Biochemist: What is the target?

Structural biologist: A head decoration protein from Eubacteriales, possibly a single domain of it. The site is a largely hydrophobic surface of strands and neighboring loops, approached by a three-helix, 71-residue minibinder.

Biochemist: The target sequence is MKRIFEELACANVFAPQSVDASTDKTTSFVDASGVGEIAFFVSTAALGKGKTLTVTLMGSEEEGGGSAKAIGDAVVFTDSVGTQPQLAVVSYRVDPANPRYIGLKFQHNGDAAVVCSALAAAAGLYRPAANGWTLAV

The binder starts as SSDFEASLRLDERIRAFGMRLPDADASPEALARANEAVLRWLARRARRGRPFELSPEDAEELFRVFNEGLQ

How should I read the comparisons?

Structural biologist: Each candidate is compared with the parent, the best design so far. All structures and outcomes are computed predictions, unconfirmed by measurement.

Biochemist: What does L62A do?

Structural biologist: It is predicted to bind far worse. In binder helix 3, leucine rests against target Phe41 and Leu87, which alanine hardly reaches. That hydrophobic patch probably needs a longer side chain.

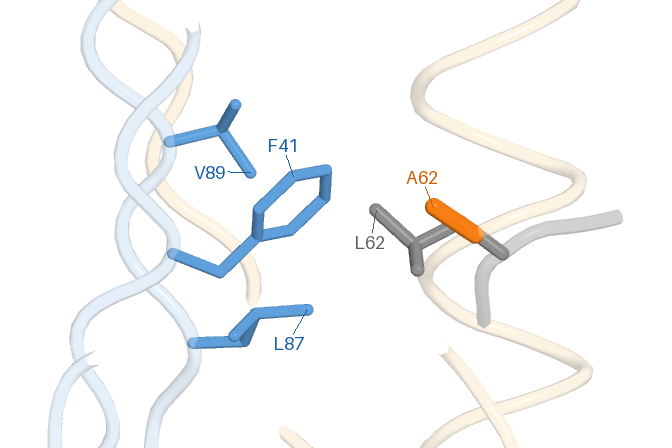
L62A beside target Phe41, Leu87 and Val89, with the old side chain gray, the new one orange and target residues blue. Only one of the repeated predictions is pictured each time, with dashes for its possible hydrogen bonds; the text counts only contacts that most of the models share.

Biochemist: And L39V?

Structural biologist: Predicted affinity rises, making this the parent. In binder helix 2, valine keeps target Cys10 and Leu119 while trading Leu135 for Ala136. Binder Leu31 gains target Ser117, and binder Leu42 gains target Leu8, so the smaller side chain may let the helix settle better.

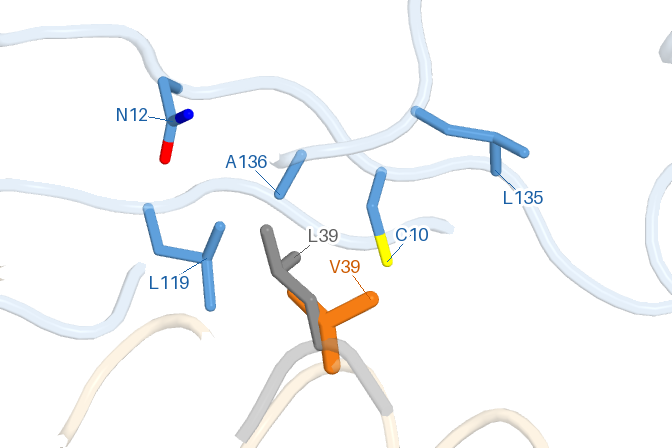
L39V with target Cys10, Leu119, Leu135 and Ala136.

Biochemist: What about A26S?

Structural biologist: It underperforms in silico. In the loop before binder helix 2, alanine touches target Ala45 and Pro85; serine keeps only Ala45. A hydroxyl may suit this nonpolar spot poorly.

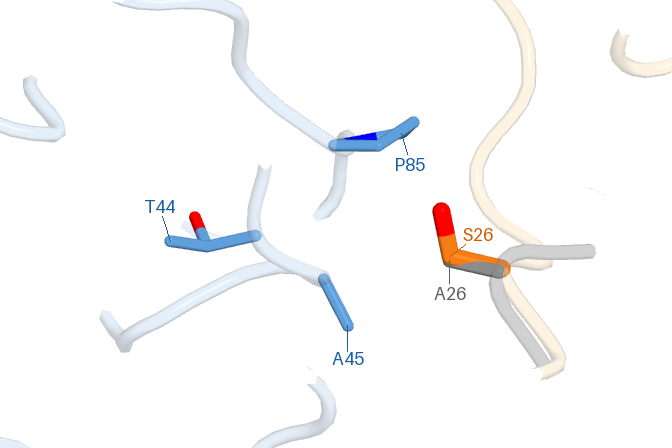
A26S near target Thr44, Ala45 and Pro85.

Biochemist: How does F4E+L31I fare?

Structural biologist: The pair is predicted to impair binding. In binder helix 1, Phe4 nestles among target residues including Leu53, Phe77 and Ala88, whereas charged glutamate finds no lasting partner. In helix 2, isoleucine retains target Pro16 and Val115 but loses Ser43, Cys116 and Ser117. Either swap could be responsible.

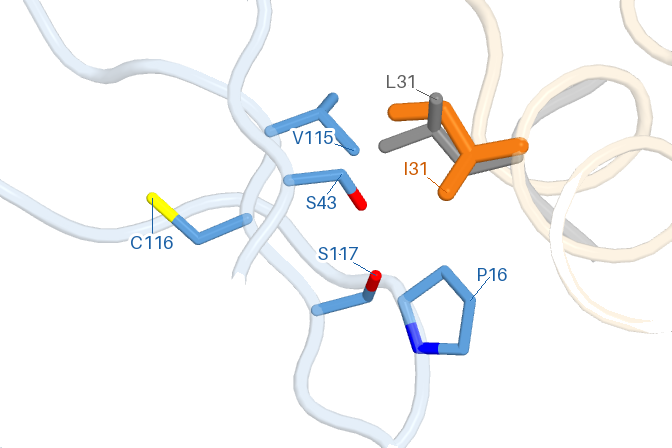
L31I with target Pro16, Ser43, Val115, Cys116 and Ser117.

Biochemist: And E5Q+G18T, both in helix 1?

Structural biologist: Predicted affinity falls. Threonine meets target Phe77 and Ala88, which glycine only grazes, but binder position 5 loses its backbone hydrogen bond with target Thr78. Binder Phe4 also leaves target Leu53 and Phe77, so the added bulk may displace the helix.

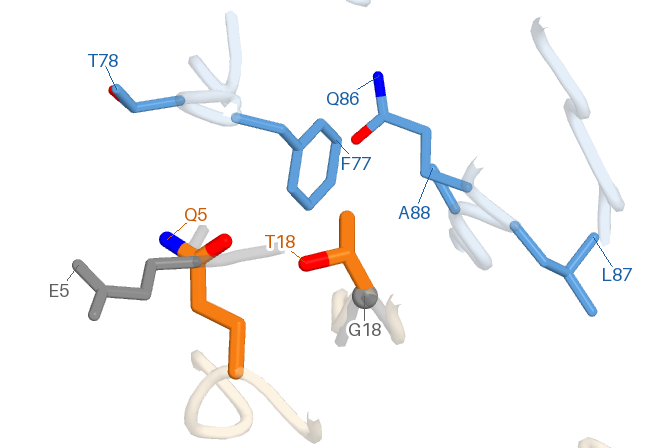
E5Q+G18T near target Phe77, Thr78, Leu87 and Ala88.

Biochemist: What happens with S7A+A16L?

Structural biologist: It is predicted to destabilize the complex. In binder helix 1, Ser7 has a backbone hydrogen bond with target Val76, and Ala16 fits against target Phe77 and Val90. Neither replacement holds a contact. Leucine may be too large, though the swaps are not separated.

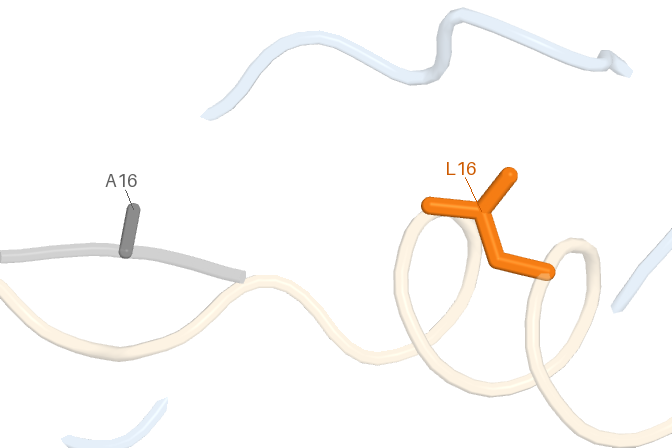
A16L, with the old binder overlaid on the new pose and no target residue near enough to draw.

Biochemist: And E5Q alone?

Structural biologist: It performs about the same in silico, so the parent stays. Glutamine preserves the backbone hydrogen bond with target Thr78, which needs no side-chain charge. This points to G18T as the liability in the earlier pair.

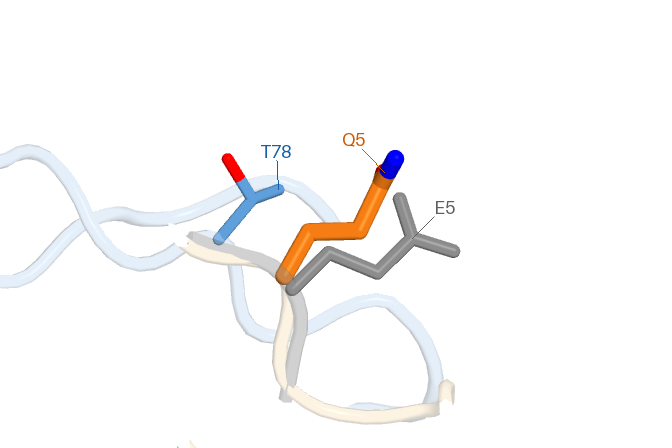
E5Q beside target Thr78.

Biochemist: What about R20K+A46L?

Structural biologist: Predicted affinity is essentially unchanged, and neither swap is kept. Binder residue 20, ending helix 1, stays against target Val81 but switches its hydrogen bond from Gln84 to Ser80. In helix 2, leucine engages target Leu8 and Ala123, where alanine only brushes Leu8. Contacts lost by binder Asp3 and Phe4 may offset that gain.

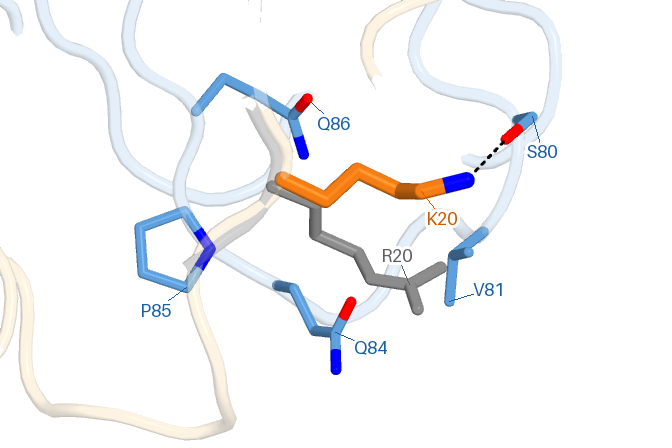
R20K near target Ser80, Val81 and Gln84.

Biochemist: And P28A+L42W, in helix 2?

Structural biologist: It underperforms badly in silico. Alanine keeps proline's contact with target Pro16 but loses Val115. Tryptophan keeps target Leu8 and reaches Ala121 and Ala123, yet gives up leucine's contact with Phe41. The large ring may fit poorly, but losing the rigid proline could also matter.

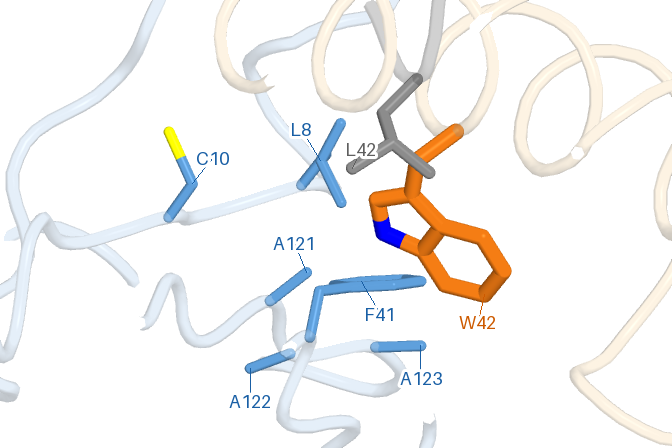
L42W among target Leu8, Phe41, Ala121 and Ala123.

Biochemist: How about E12Q+A32V?

Structural biologist: This candidate is predicted to bind worse. In binder helix 2, valine makes fuller contact with target Pro16 than alanine does. In helix 1, however, position 12 loses its backbone hydrogen bond to target Arg93, and binder Phe4 and Met19 leave target Leu87. Which swap unsettles that helix is unclear.

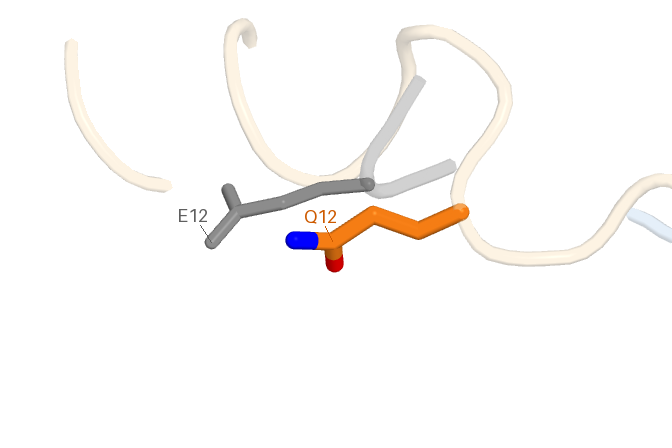
E12Q, with the old binder overlaid on the new pose and no target residue within drawing range.

Biochemist: What does I14L do?

Structural biologist: Predicted affinity drops. In binder helix 1, isoleucine sits against target Leu57 and Ile71; leucine only skims Leu57 and nearby residues. The two are equally large, so branching probably matters in this pose.

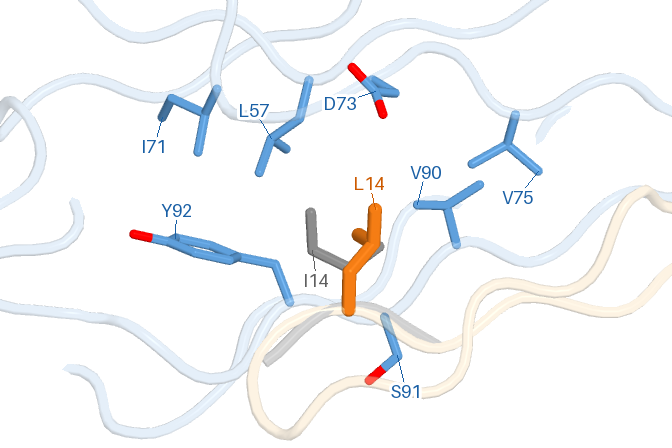
I14L near target Leu57, Ile71, Val90 and Tyr92.

Biochemist: And L42N?

Structural biologist: It is predicted to impair binding severely. Binder Leu42 lies against target Leu8 and Phe41, but with asparagine no reliable arrangement emerges, so new contacts cannot be read. A polar amide is presumably costly to bury there.

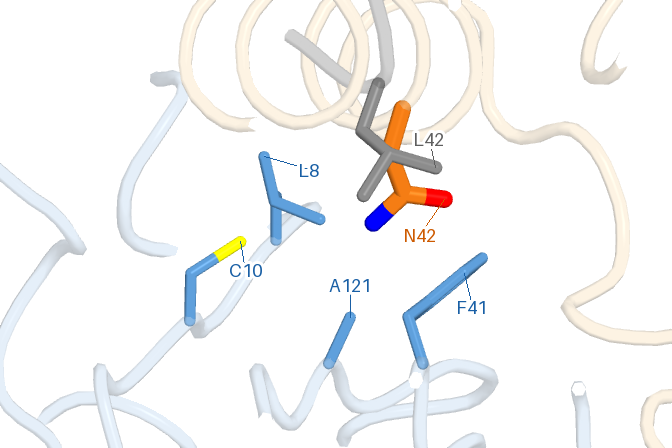
L42N overlaid on the parent's pose, with target Leu8, Cys10, Phe41 and Ala121.

Biochemist: What about D11N+N67W?

Structural biologist: It outperforms the parent in silico and replaces it. In binder helix 1, Asp11 has no stable partner, whereas asparagine touches target Phe77 and Val89 and hydrogen-bonds to the Val89 backbone. Its neutral amide can donate a hydrogen bond, unlike charged aspartate. Position 67, in helix 3, has no persistent target contact before or after.

The pose also moves: binder Leu10 gains target Val89 and binder Met19 gains target Val81, while binder Phe4 leaves target Leu53 and Phe77. Neither swap can take sole credit.

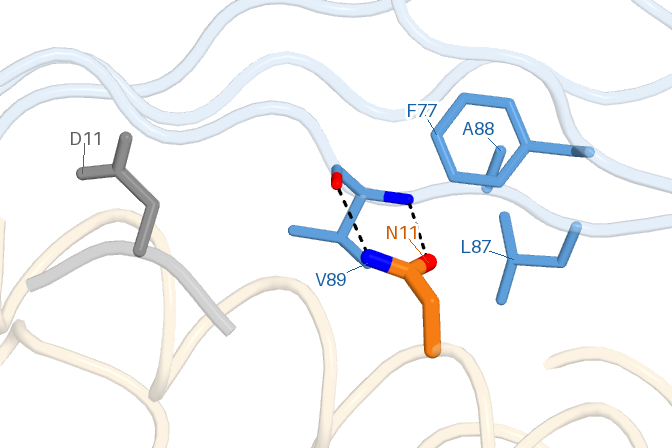
D11N with target Phe77, Leu87, Ala88 and Val89, the old binder overlaid on the new pose.

Biochemist: How does E5Q fare on this parent?

Structural biologist: Predicted affinity holds about level, and the swap is dropped. Neither side chain at binder position 5 maintains a target contact now, which probably explains the indifference.

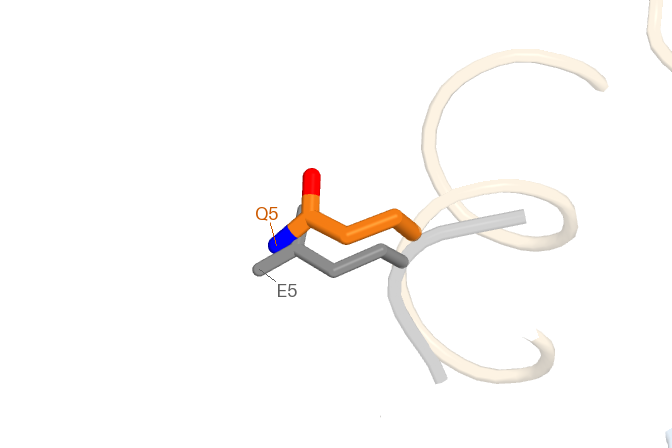
E5Q, with no target residue close enough to draw.

Biochemist: And E12I+I14A?

Structural biologist: The pair is predicted to destabilize the complex greatly. Binder position 12, previously unengaged, reaches target Leu57. Position 14 goes from grazing target Leu87 and Val89 to touching Val75 and Phe77. But binder Asn11 loses its hold on target Phe77 and Val89, hydrogen bond included, suggesting that helix 1 is pulled out of place.

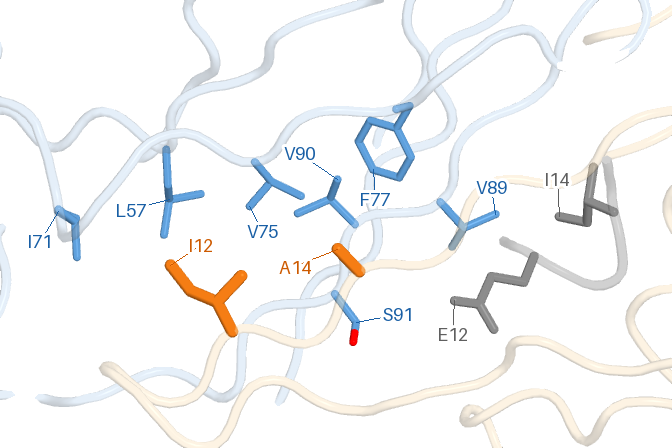
E12I+I14A near target Leu57, Val75, Phe77 and Val89, the old binder overlaid on the new pose.

Biochemist: What about F4Y+A26S?

Structural biologist: It is predicted to bind worse. Tyrosine at binder position 4 touches target Val75 just as phenylalanine does. Serine again loses target Pro85, and binder Ala24 loses its backbone hydrogen bond with target Thr83. Given its earlier result alone, A26S is the likelier cause.

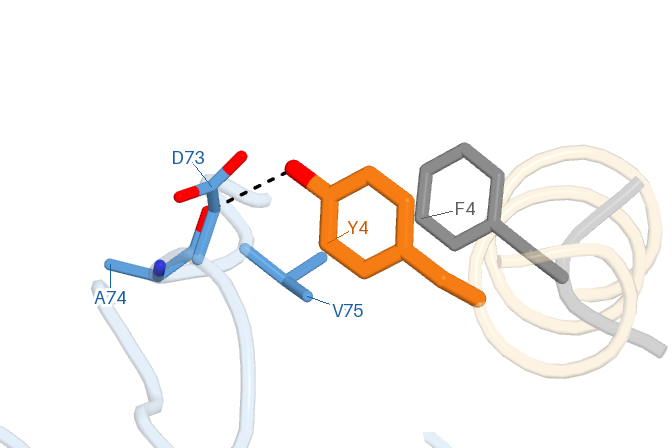
F4Y near target Asp73, Ala74 and Val75.

Biochemist: Which design comes out best?

Structural biologist: The one carrying L39V+D11N+N67W. It is predicted to bind far better than the start, with a confidently modelled interface.

Its sequence is SSDFEASLRLNERIRAFGMRLPDADASPEALARANEAVVRWLARRARRGRPFELSPEDAEELFRVFWEGLQ

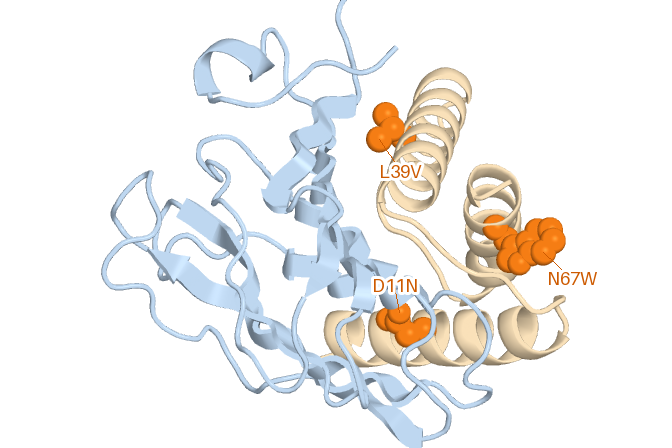
The final complex, with the target pale blue, the binder pale orange and the side chains changed from the start as orange spheres.

Biochemist: So what does this target want from a binder?

Structural biologist: The predictions favor hydrophobic side chains of well-matched size. Binder Leu42 and Leu62 cover target Phe41 and, respectively, Leu8 and Leu87. Compact Val39 suits target Cys10 and Leu119, and small, nonpolar Ala26 suits target Ala45 and Pro85. Binder Pro28 and Leu31 meet target Pro16 and Val115, while binder Phe52 and Phe66 extend the nonpolar surface, though none of these is varied alone.

Among polar contacts, the favored pose has amides at binder positions 11 and 35 hydrogen-bonding to the target's Val89 backbone and Ser117, respectively. Binder position 5 accepts glutamate or glutamine.

The predictions argue against shrinking binder Leu62, making positions 26 or 42 polar, replacing Ile14, or adding bulk at Gly18. They also discourage new contacts that come at the cost of established ones.